# Shaping a minibinder for a cupin domain protein

The target is a cupin domain protein from Gammaproteobacteria, possibly one domain of a longer chain.

Target sequence: MSINKIASALSELPEIWSERVHEYDLVLGIFDGSGYNLTFMNAGDRNVKHHHETYDAKLCFISGRGKVLIGDYFLEFNDGTTINVPKKTVHQIVCETDTLMLTIQNPATTFSDKGWKDIVFDEPLF

Starting binder: MFSVIEKFLKKVLEILKNYDDDSPEEKKEKKKEIEKIIKQAEALEKKVKEYKKKAAKKANDEVMKQVYKILEAFLEALEEALKEFKKLKKEMD

The two are predicted to dock like this:
């Protein structure tokens, strides 16, 4: 599926595969000043190293196992793990299993149904 | 309102705008579009119910309680929207 078809699917579907970062993202919206996103990643996959300029992220792993790179260190995750990622901190999620998380952006950013606004990539995109 | 639900609602309302004035072929296409939106929302409802069930397994964790509450609020809003979409689709007949 081309990038243009992914963008079109974003406008028609509640969940989005992003070839650039290898995630399925479902933007729930803004509630009480925070942004909420459900994220799914396939077993054996990883996203692109990135950071956010304006918000702190909380990664709430509902199901899955793997590691999150934060700076130079990995933190392991499993079902129920929560990992806080301060703004301007480079991070990457590396999944051993199919992984489902709720991500919470505080404060909420300009975060549309079509994807993230505040994302700065720290390595080449896929 | 959750933005993904708002987007569904706006799209349904736009499809129904001036529906009675549409040609038979336009009406047929719009009925298909509404059905597609309903199926997308039902798929989302099913996925979020599954996610809520997984979060409930960790209900004693304070953060997972918050996750559960947010998913529950989202489901309540989505179920209400689905009820309206189905009512509106039935009225298109």
């Amino acid at each position: 599926m081309s990038i243009n078809k992914i963008a079109s699917a974003l406008s028609e579907l509640p969940e989005i595969w992003s070839e650039r970062v290898h995630e399925y993202d479902l933007v729930l919206g803004i509630f009480d000043g925070s942004g909420y996103n459900l994220t799914f990643m396939n077993a054996g996959d990883r996203n692109v190293k990135h950071h956010h300029e304006t918000y702190d992220a909380k990664l709430c792993f509902i199901s899955g196992r793997g590691k999150v790179l934060i700076g130079d260190y990995f933190l392991e995750f499993n079902d129920g793990t929560t990992i806080n990622v301060p703004k301007k901190t480079v991070h990457q999620i590396v999944c051993e299993t199919d992984t489902l998380m709720l991500t919470i952006q505080n404060p909420a950013t300009t975060f549309s149904d079509k994807g993230w606004k505040d994302i700065v990539f720290d390595e080449p995109l896929f | 309102m959750f933005s993904v639900i708002e987007k569904f609602l706006k799209k349904v309302l736009e499809i129904l705008k001036n529906y009675d004035d549409d040609s038979p072929e336009e009406k047929k296409e719009k009925k298909k579009e509404i059905e597609k939106i309903i199926k997308q929302a039902e798929a989302l409802e099913k996925k979020v119910k599954e996610y809520k069930k997984k979060a409930a397994k960790k209900a004693n964790d304070e953060v997972m309680k918050q996750v559960y509450k947010i998913l529950e609020a989202f489901l309540e809003a989505l179920e209400e929207a689905l009820k309206e979409f189905k009512k509106l689709k039935k009225e298109m007949d």

The structures and outcomes below are all model predictions, and none has been checked in an experiment.

## The binder's N-terminal end and helices

Q: How does F74Y look for predicted binding?

A: Poor; it deteriorates against the reference, the best design so far, which here is the starting binder. Tyrosine adds a hydroxyl to Phe74 in the binder's third helix. Neither design docks reliably in the model, so no contact explains the drop.

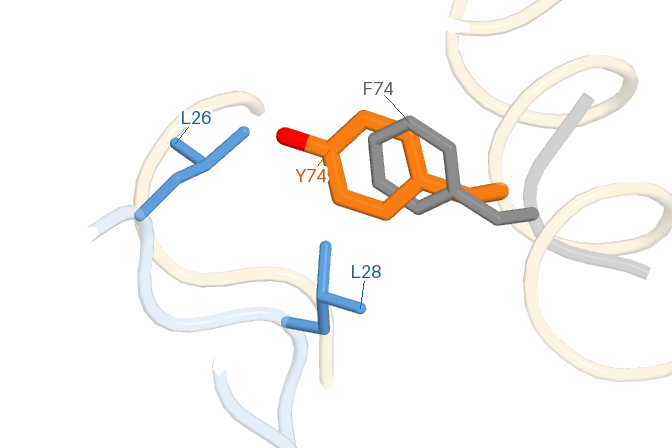
F74Y beside the target's Leu26 and Leu28, with the old side chain gray, the new one orange and target residues blue. In every panel, a dashed line is a polar contact in that particular model; the text goes by what most predictions agree on, which may be fewer bonds.

Q: What is the expected binding outcome of V4M?

A: Probably about unchanged. A longer, more flexible hydrophobic side chain replaces Val4 in the binder's first helix. The placement on the target remains uncertain, and the reference stays.

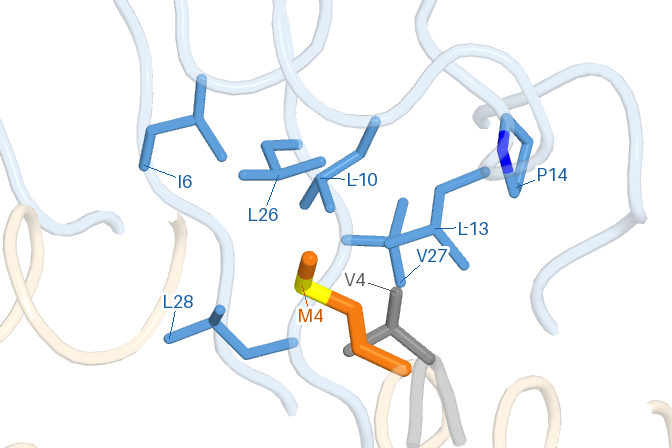
V4M with the target's Leu13, Leu26 and Val27.

Q: Is F74K predicted to sacrifice binding strength?

A: Yes, and it is dropped. The binder trades an aromatic ring for a positive charge. With no trustworthy pose before or after, we can only infer that this position may prefer a nonpolar side chain.

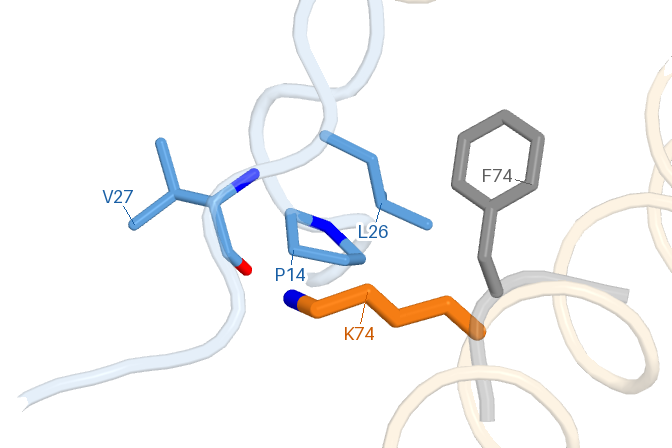
F74K with the target's Pro14, Leu26 and Val27, the old binder overlaid on the new pose.

Q: Is Y51K something I'd regret ordering, binding-wise?

A: Probably; predicted binding gets worse, so Tyr51 stays in the binder's second helix. Lysine lacks its broad ring, which may matter for packing, but neither model is settled enough to show it.

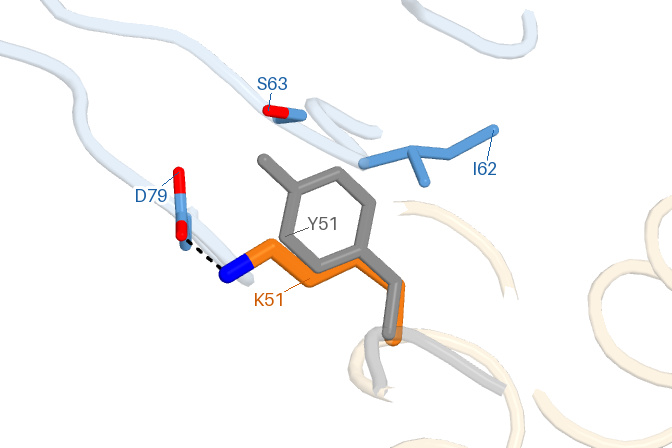
Y51K near the target's Ile62, Ser63 and Asp79, the old binder overlaid on the new pose.

Q: How does S3I look for predicted binding?

A: Unremarkable, with little change. Making Ser3 in the binder's N-terminal loop larger and hydrophobic still yields no dependable pose, and the substitution is set aside.

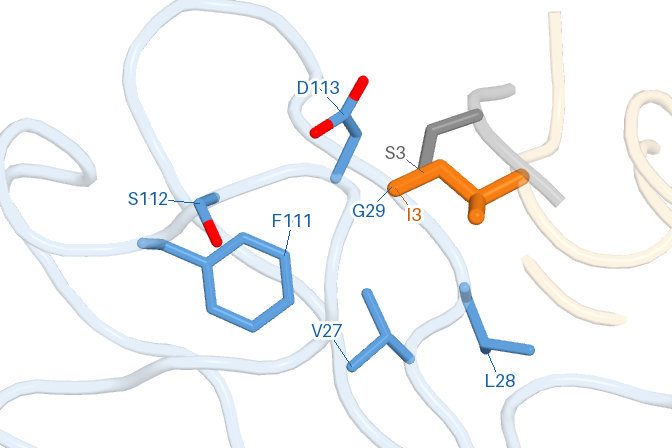
S3I with the target's Val27, Leu28 and Phe111.

Q: What is the expected binding outcome of S3T/K7Q?

A: Probably much the same. Unlike the reference, this variant has a readable contact: the binder's Thr3 forms a backbone-to-backbone hydrogen bond with the target's Leu28. Gln7, which removes a charge from the binder's first helix, finds no lasting partner. Neither substitution is kept.

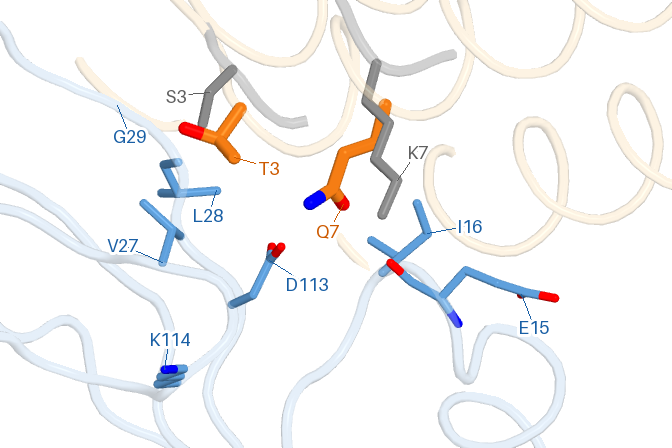
S3T/K7Q with the target's Glu15, Ile16, Val27 and Leu28.

Q: Does K54R/L71V sacrifice binding strength in the model?

A: Yes. Arginine preserves the charge in the binder's second helix, while valine shortens a hydrophobic side chain in the third and suits a helix less well. The pose is unresolved, and neither substitution can be blamed alone. Both are dropped.

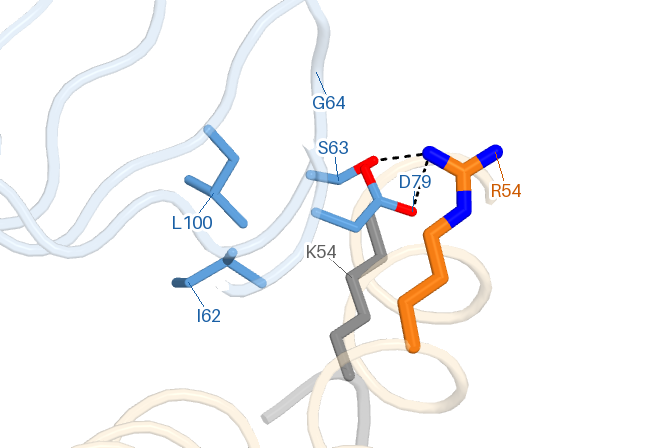
K54R near the target's Ile62, Ser63 and Asp79.

Q: Would I regret ordering L71K, going by predicted binding?

A: Probably; it gets worse, and Leu71 stays. Both variants that replace this binder leucine fall behind, suggesting that its hydrophobic bulk is useful, though there are no reliable contacts to confirm that.

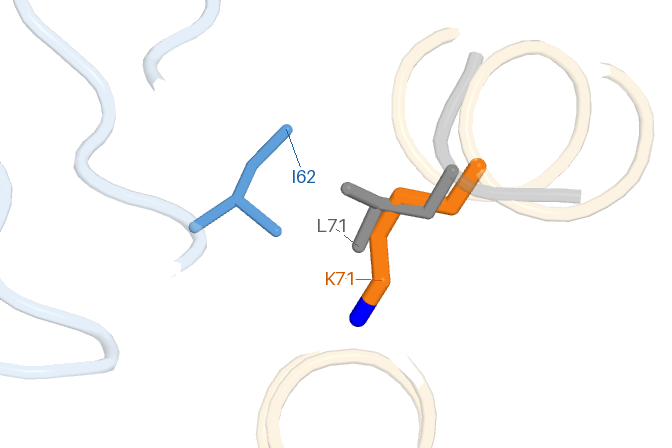
L71K with the target's Ile62, the old binder overlaid on the new pose.

Q: How does F2K/K7P/F74W look for predicted binding?

A: Poor; it deteriorates, and the reference holds. The binder gains a charge in its N-terminal loop, a proline in its first helix and a larger ring in its third. Proline can disrupt a helix, but with three substitutions and no clear docking, the cause is unknown.

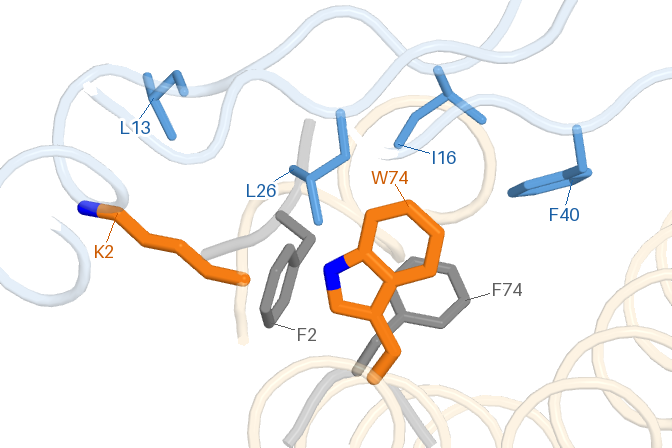
F74W and F2K with the target's Leu13, Ile16, Leu26 and Phe40, the old binder overlaid on the new pose.

Q: What is the expected binding outcome of F2I/K36R?

A: Probably greatly improved, and this becomes the reference. The binder now settles into a defined pose. Yet its Ile2 only grazes the target's Val27 and Phe111, and Arg36, in its second helix, makes no consistent contact. These contacts do not explain the gain, and neither substitution can take the credit alone.

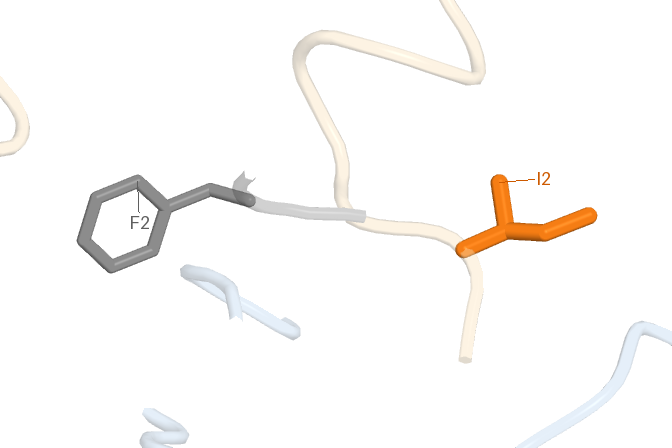
F2I, with the old binder overlaid on the new pose and no target residue near enough to draw.

## Around the target's Cys60, Asp79 and Gly80

Q: Is K58N/F74L predicted to sacrifice binding strength?

A: Yes, a great deal, and both substitutions are dropped. In the reference, the binder's Lys58 rests against the target's Asp79, and its Phe74 against the target's Leu28. The variant has no reliable pose. Asparagine is shorter and uncharged, and leucine offers less surface than a ring, so either could be responsible.

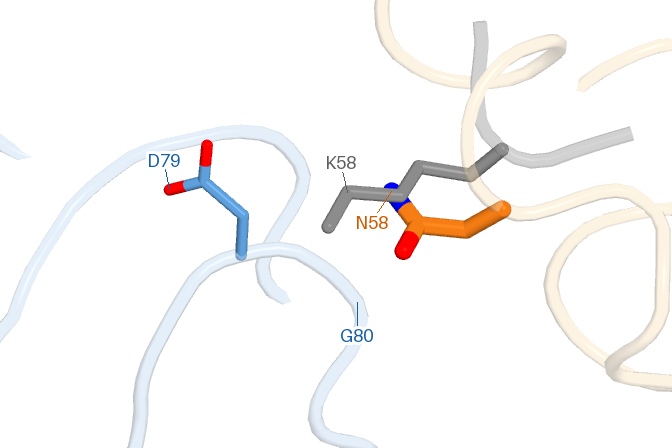
K58N beside the target's Asp79 and Gly80.

Q: Is M64F something I'd regret ordering, binding-wise?

A: No, predicted binding improves greatly, making this the reference. Met64, in the binder's third helix, lies against the target's Cys60 and Gly80. Phe64 keeps those contacts and also reaches the target's Phe61 and Ile62. A rigid ring plausibly covers this largely nonpolar patch better, especially where glycine leaves room.

Elsewhere, the binder's Gln40 picks up the target's Leu13, which the binder's Ala43 and Lys47 release. The binder's Leu44 also leaves the target's Ile16.

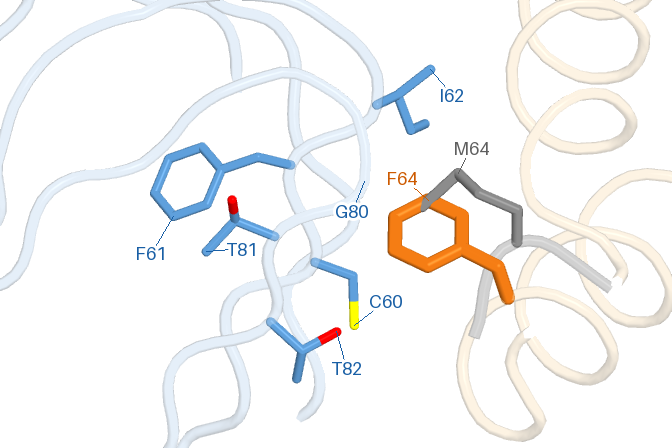
M64F with the target's Cys60, Phe61, Ile62 and Gly80.

Q: How does K7L/A43F/K58H look for predicted binding?

A: Promising: it improves, and all three substitutions enter the reference. The binder's Ala43 has no steady partner, whereas Phe43 reaches from the second helix to the target's hydrophobic Ile6, Ala9 and Leu10. The binder's His58 meets the target's Asp79 and Gly80, just as lysine does. Its Leu7, like Lys7, only brushes the target, now at Pro14 and Glu15.

The binder's Lys11 also gains a hydrogen bond to the backbone of the target's Glu12. Its Lys47 meets the target's Met1, its Gln40 shifts from the target's Leu13 to Leu10, and its Phe8 leaves the target's Ile16. The new ring is an appealing explanation, but this step does not isolate it.

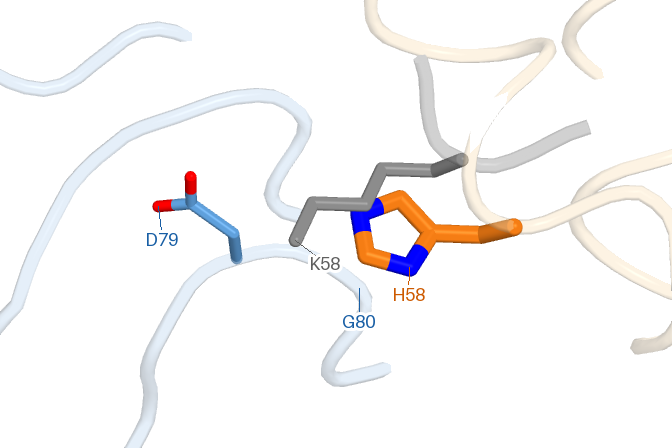
K58H beside the target's Asp79 and Gly80.

## The target's strands and the loop around Glu12

Q: What is the expected binding outcome of A73Y?

A: Probably about unchanged, so it is not adopted. Ala73, in the binder's third helix, scarcely reaches the target's Phe31, while tyrosine sits firmly against it. However, the binder's Gln40 and Lys47 lose the target's Leu10 and Met1, respectively. Those losses may cancel the new aromatic contact.

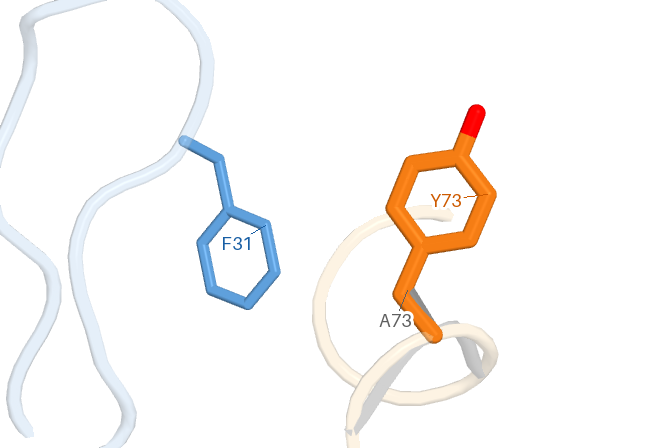
A73Y beside the target's Phe31.

Q: Does V4R/Q40K/D61F sacrifice predicted binding strength?

A: Yes, and the reference stays. The binder's Arg4 retains valine's contact with the target's Leu26 and its backbone hydrogen bond to the target's Val27. The binder's Phe61, in a loop, skims the target's Gly80 as aspartate does. At binder position 40, lysine gives up glutamine's contact with the target's Leu10, instead touching Leu13 and forming a salt bridge with Glu15.

The binder's His58 gains the target's Ile62 and its Phe43 gains the target's Glu12. But its Phe8, Lys11 and Lys47 lose their holds on the target's Leu13, Glu12 and Met1, respectively. The reshuffling may cost more than the salt bridge supplies, though no single substitution can be blamed.

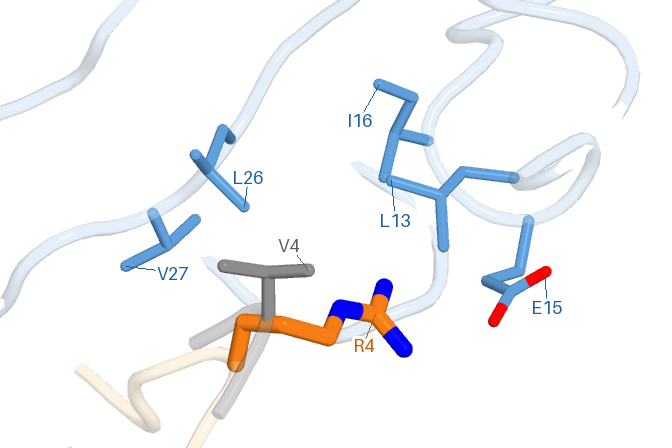
V4R with the target's Leu13, Leu26 and Val27.

Q: Would I regret ordering F64Q, going by predicted binding?

A: Probably; it gets far worse, so Phe64 stays. The binder's ring covers the target's Cys60, Phe61, Ile62 and Gly80, and with glutamine the model no longer finds a convincing pose. Glutamine is similar in length to the original methionine but polar. Together, the three residues suggest that this site rewards hydrophobic surface, with the ring serving best.

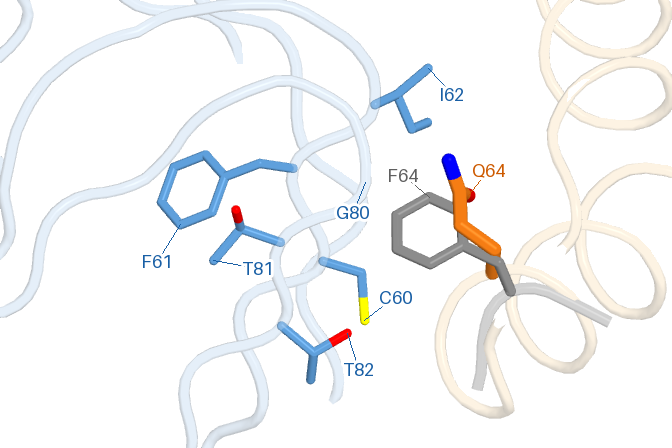
F64Q with the target's Cys60, Phe61, Ile62 and Gly80, the variant overlaid on the earlier design's pose.

Q: How does E33R look for predicted binding?

A: Promising: it improves, giving a new reference. Glu33, in the binder's second helix, has no stable target contact. Arginine reverses its charge, lies along the target's Glu12 and forms a salt bridge with it. The binder's Arg36 and Ile37 now touch that glutamate too, and its Gln40 hydrogen-bonds to the backbone of the target's Ser11. Complementary charge appears to draw this stretch of helix onto the target's loop.

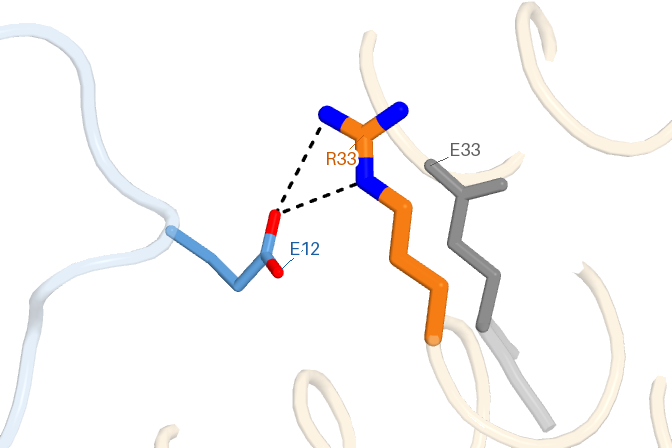
E33R beside the target's Glu12.

Q: What is the expected binding outcome of V48L/A73Y?

A: Probably little different, and neither substitution is kept. Val48, in the binder's second helix, lightly touches the target's Leu38; leucine also reaches the target's Leu28, but only just. The binder's Tyr73 again closes the gap to the target's Phe31. Its Phe74 gains the target's Gly29 and Tyr36, while its Val63 loses the target's Lys58. As with A73Y alone, added packing brings no clear predicted benefit.

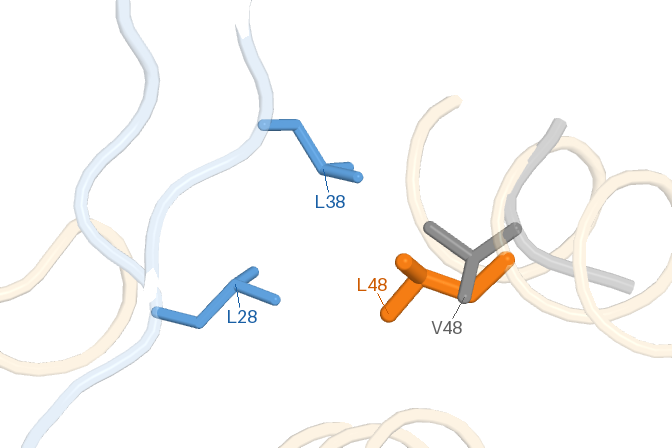
V48L with the target's Leu28 and Leu38.

## The interface as a whole

The best design carries F2I/K7L/E33R/K36R/A43F/K58H/M64F. It has a confidently modelled interface and is predicted to bind far better than the starting binder.

Final binder: MISVIELFLKKVLEILKNYDDDSPEEKKEKKKRIERIIKQAEFLEKKVKEYKKKAAKHANDEVFKQVYKILEAFLEALEEALKEFKKLKKEMD

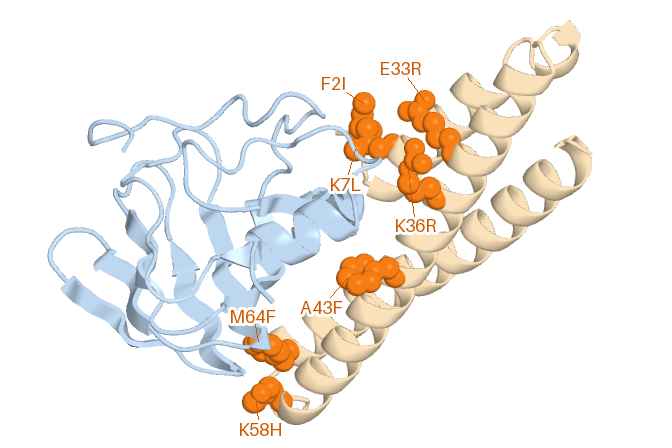
The final complex, with the target pale blue, the binder pale orange and side chains that differ from the start shown as orange spheres.

## What this target wants

The predictions favor hydrophobic coverage of the target's strands. The clearest case is an aromatic ring at binder position 64, over the target's Cys60, Phe61, Ile62 and Gly80. The binder's Val67 and Ile70 extend that surface, its Tyr51 meets the target's Leu38, Phe40 and Leu100, and its Phe74 meets the target's Leu28.

At the target's Glu12, they favor positive charge. In the final model, the binder's Arg33 and Arg36 both form salt bridges with it, while its Lys11 and Gln40 hydrogen-bond to that loop's backbone. Nearby, the binder's Phe43 covers the target's Met1, Ile6 and Ala9. The binder's Val4 pairs with the target's Val27 through the backbone, a bond that asks less of the side chain.

The predictions argue against glutamine at binder position 64 and, more tentatively, against lysine at 51, 71 or 74. Every variant that replaces the binder's Phe74 fares worse, although some carry other substitutions. Extra bulk at binder positions 48 and 73 offers no clear advantage, so judge a new contact together with whatever shifts elsewhere.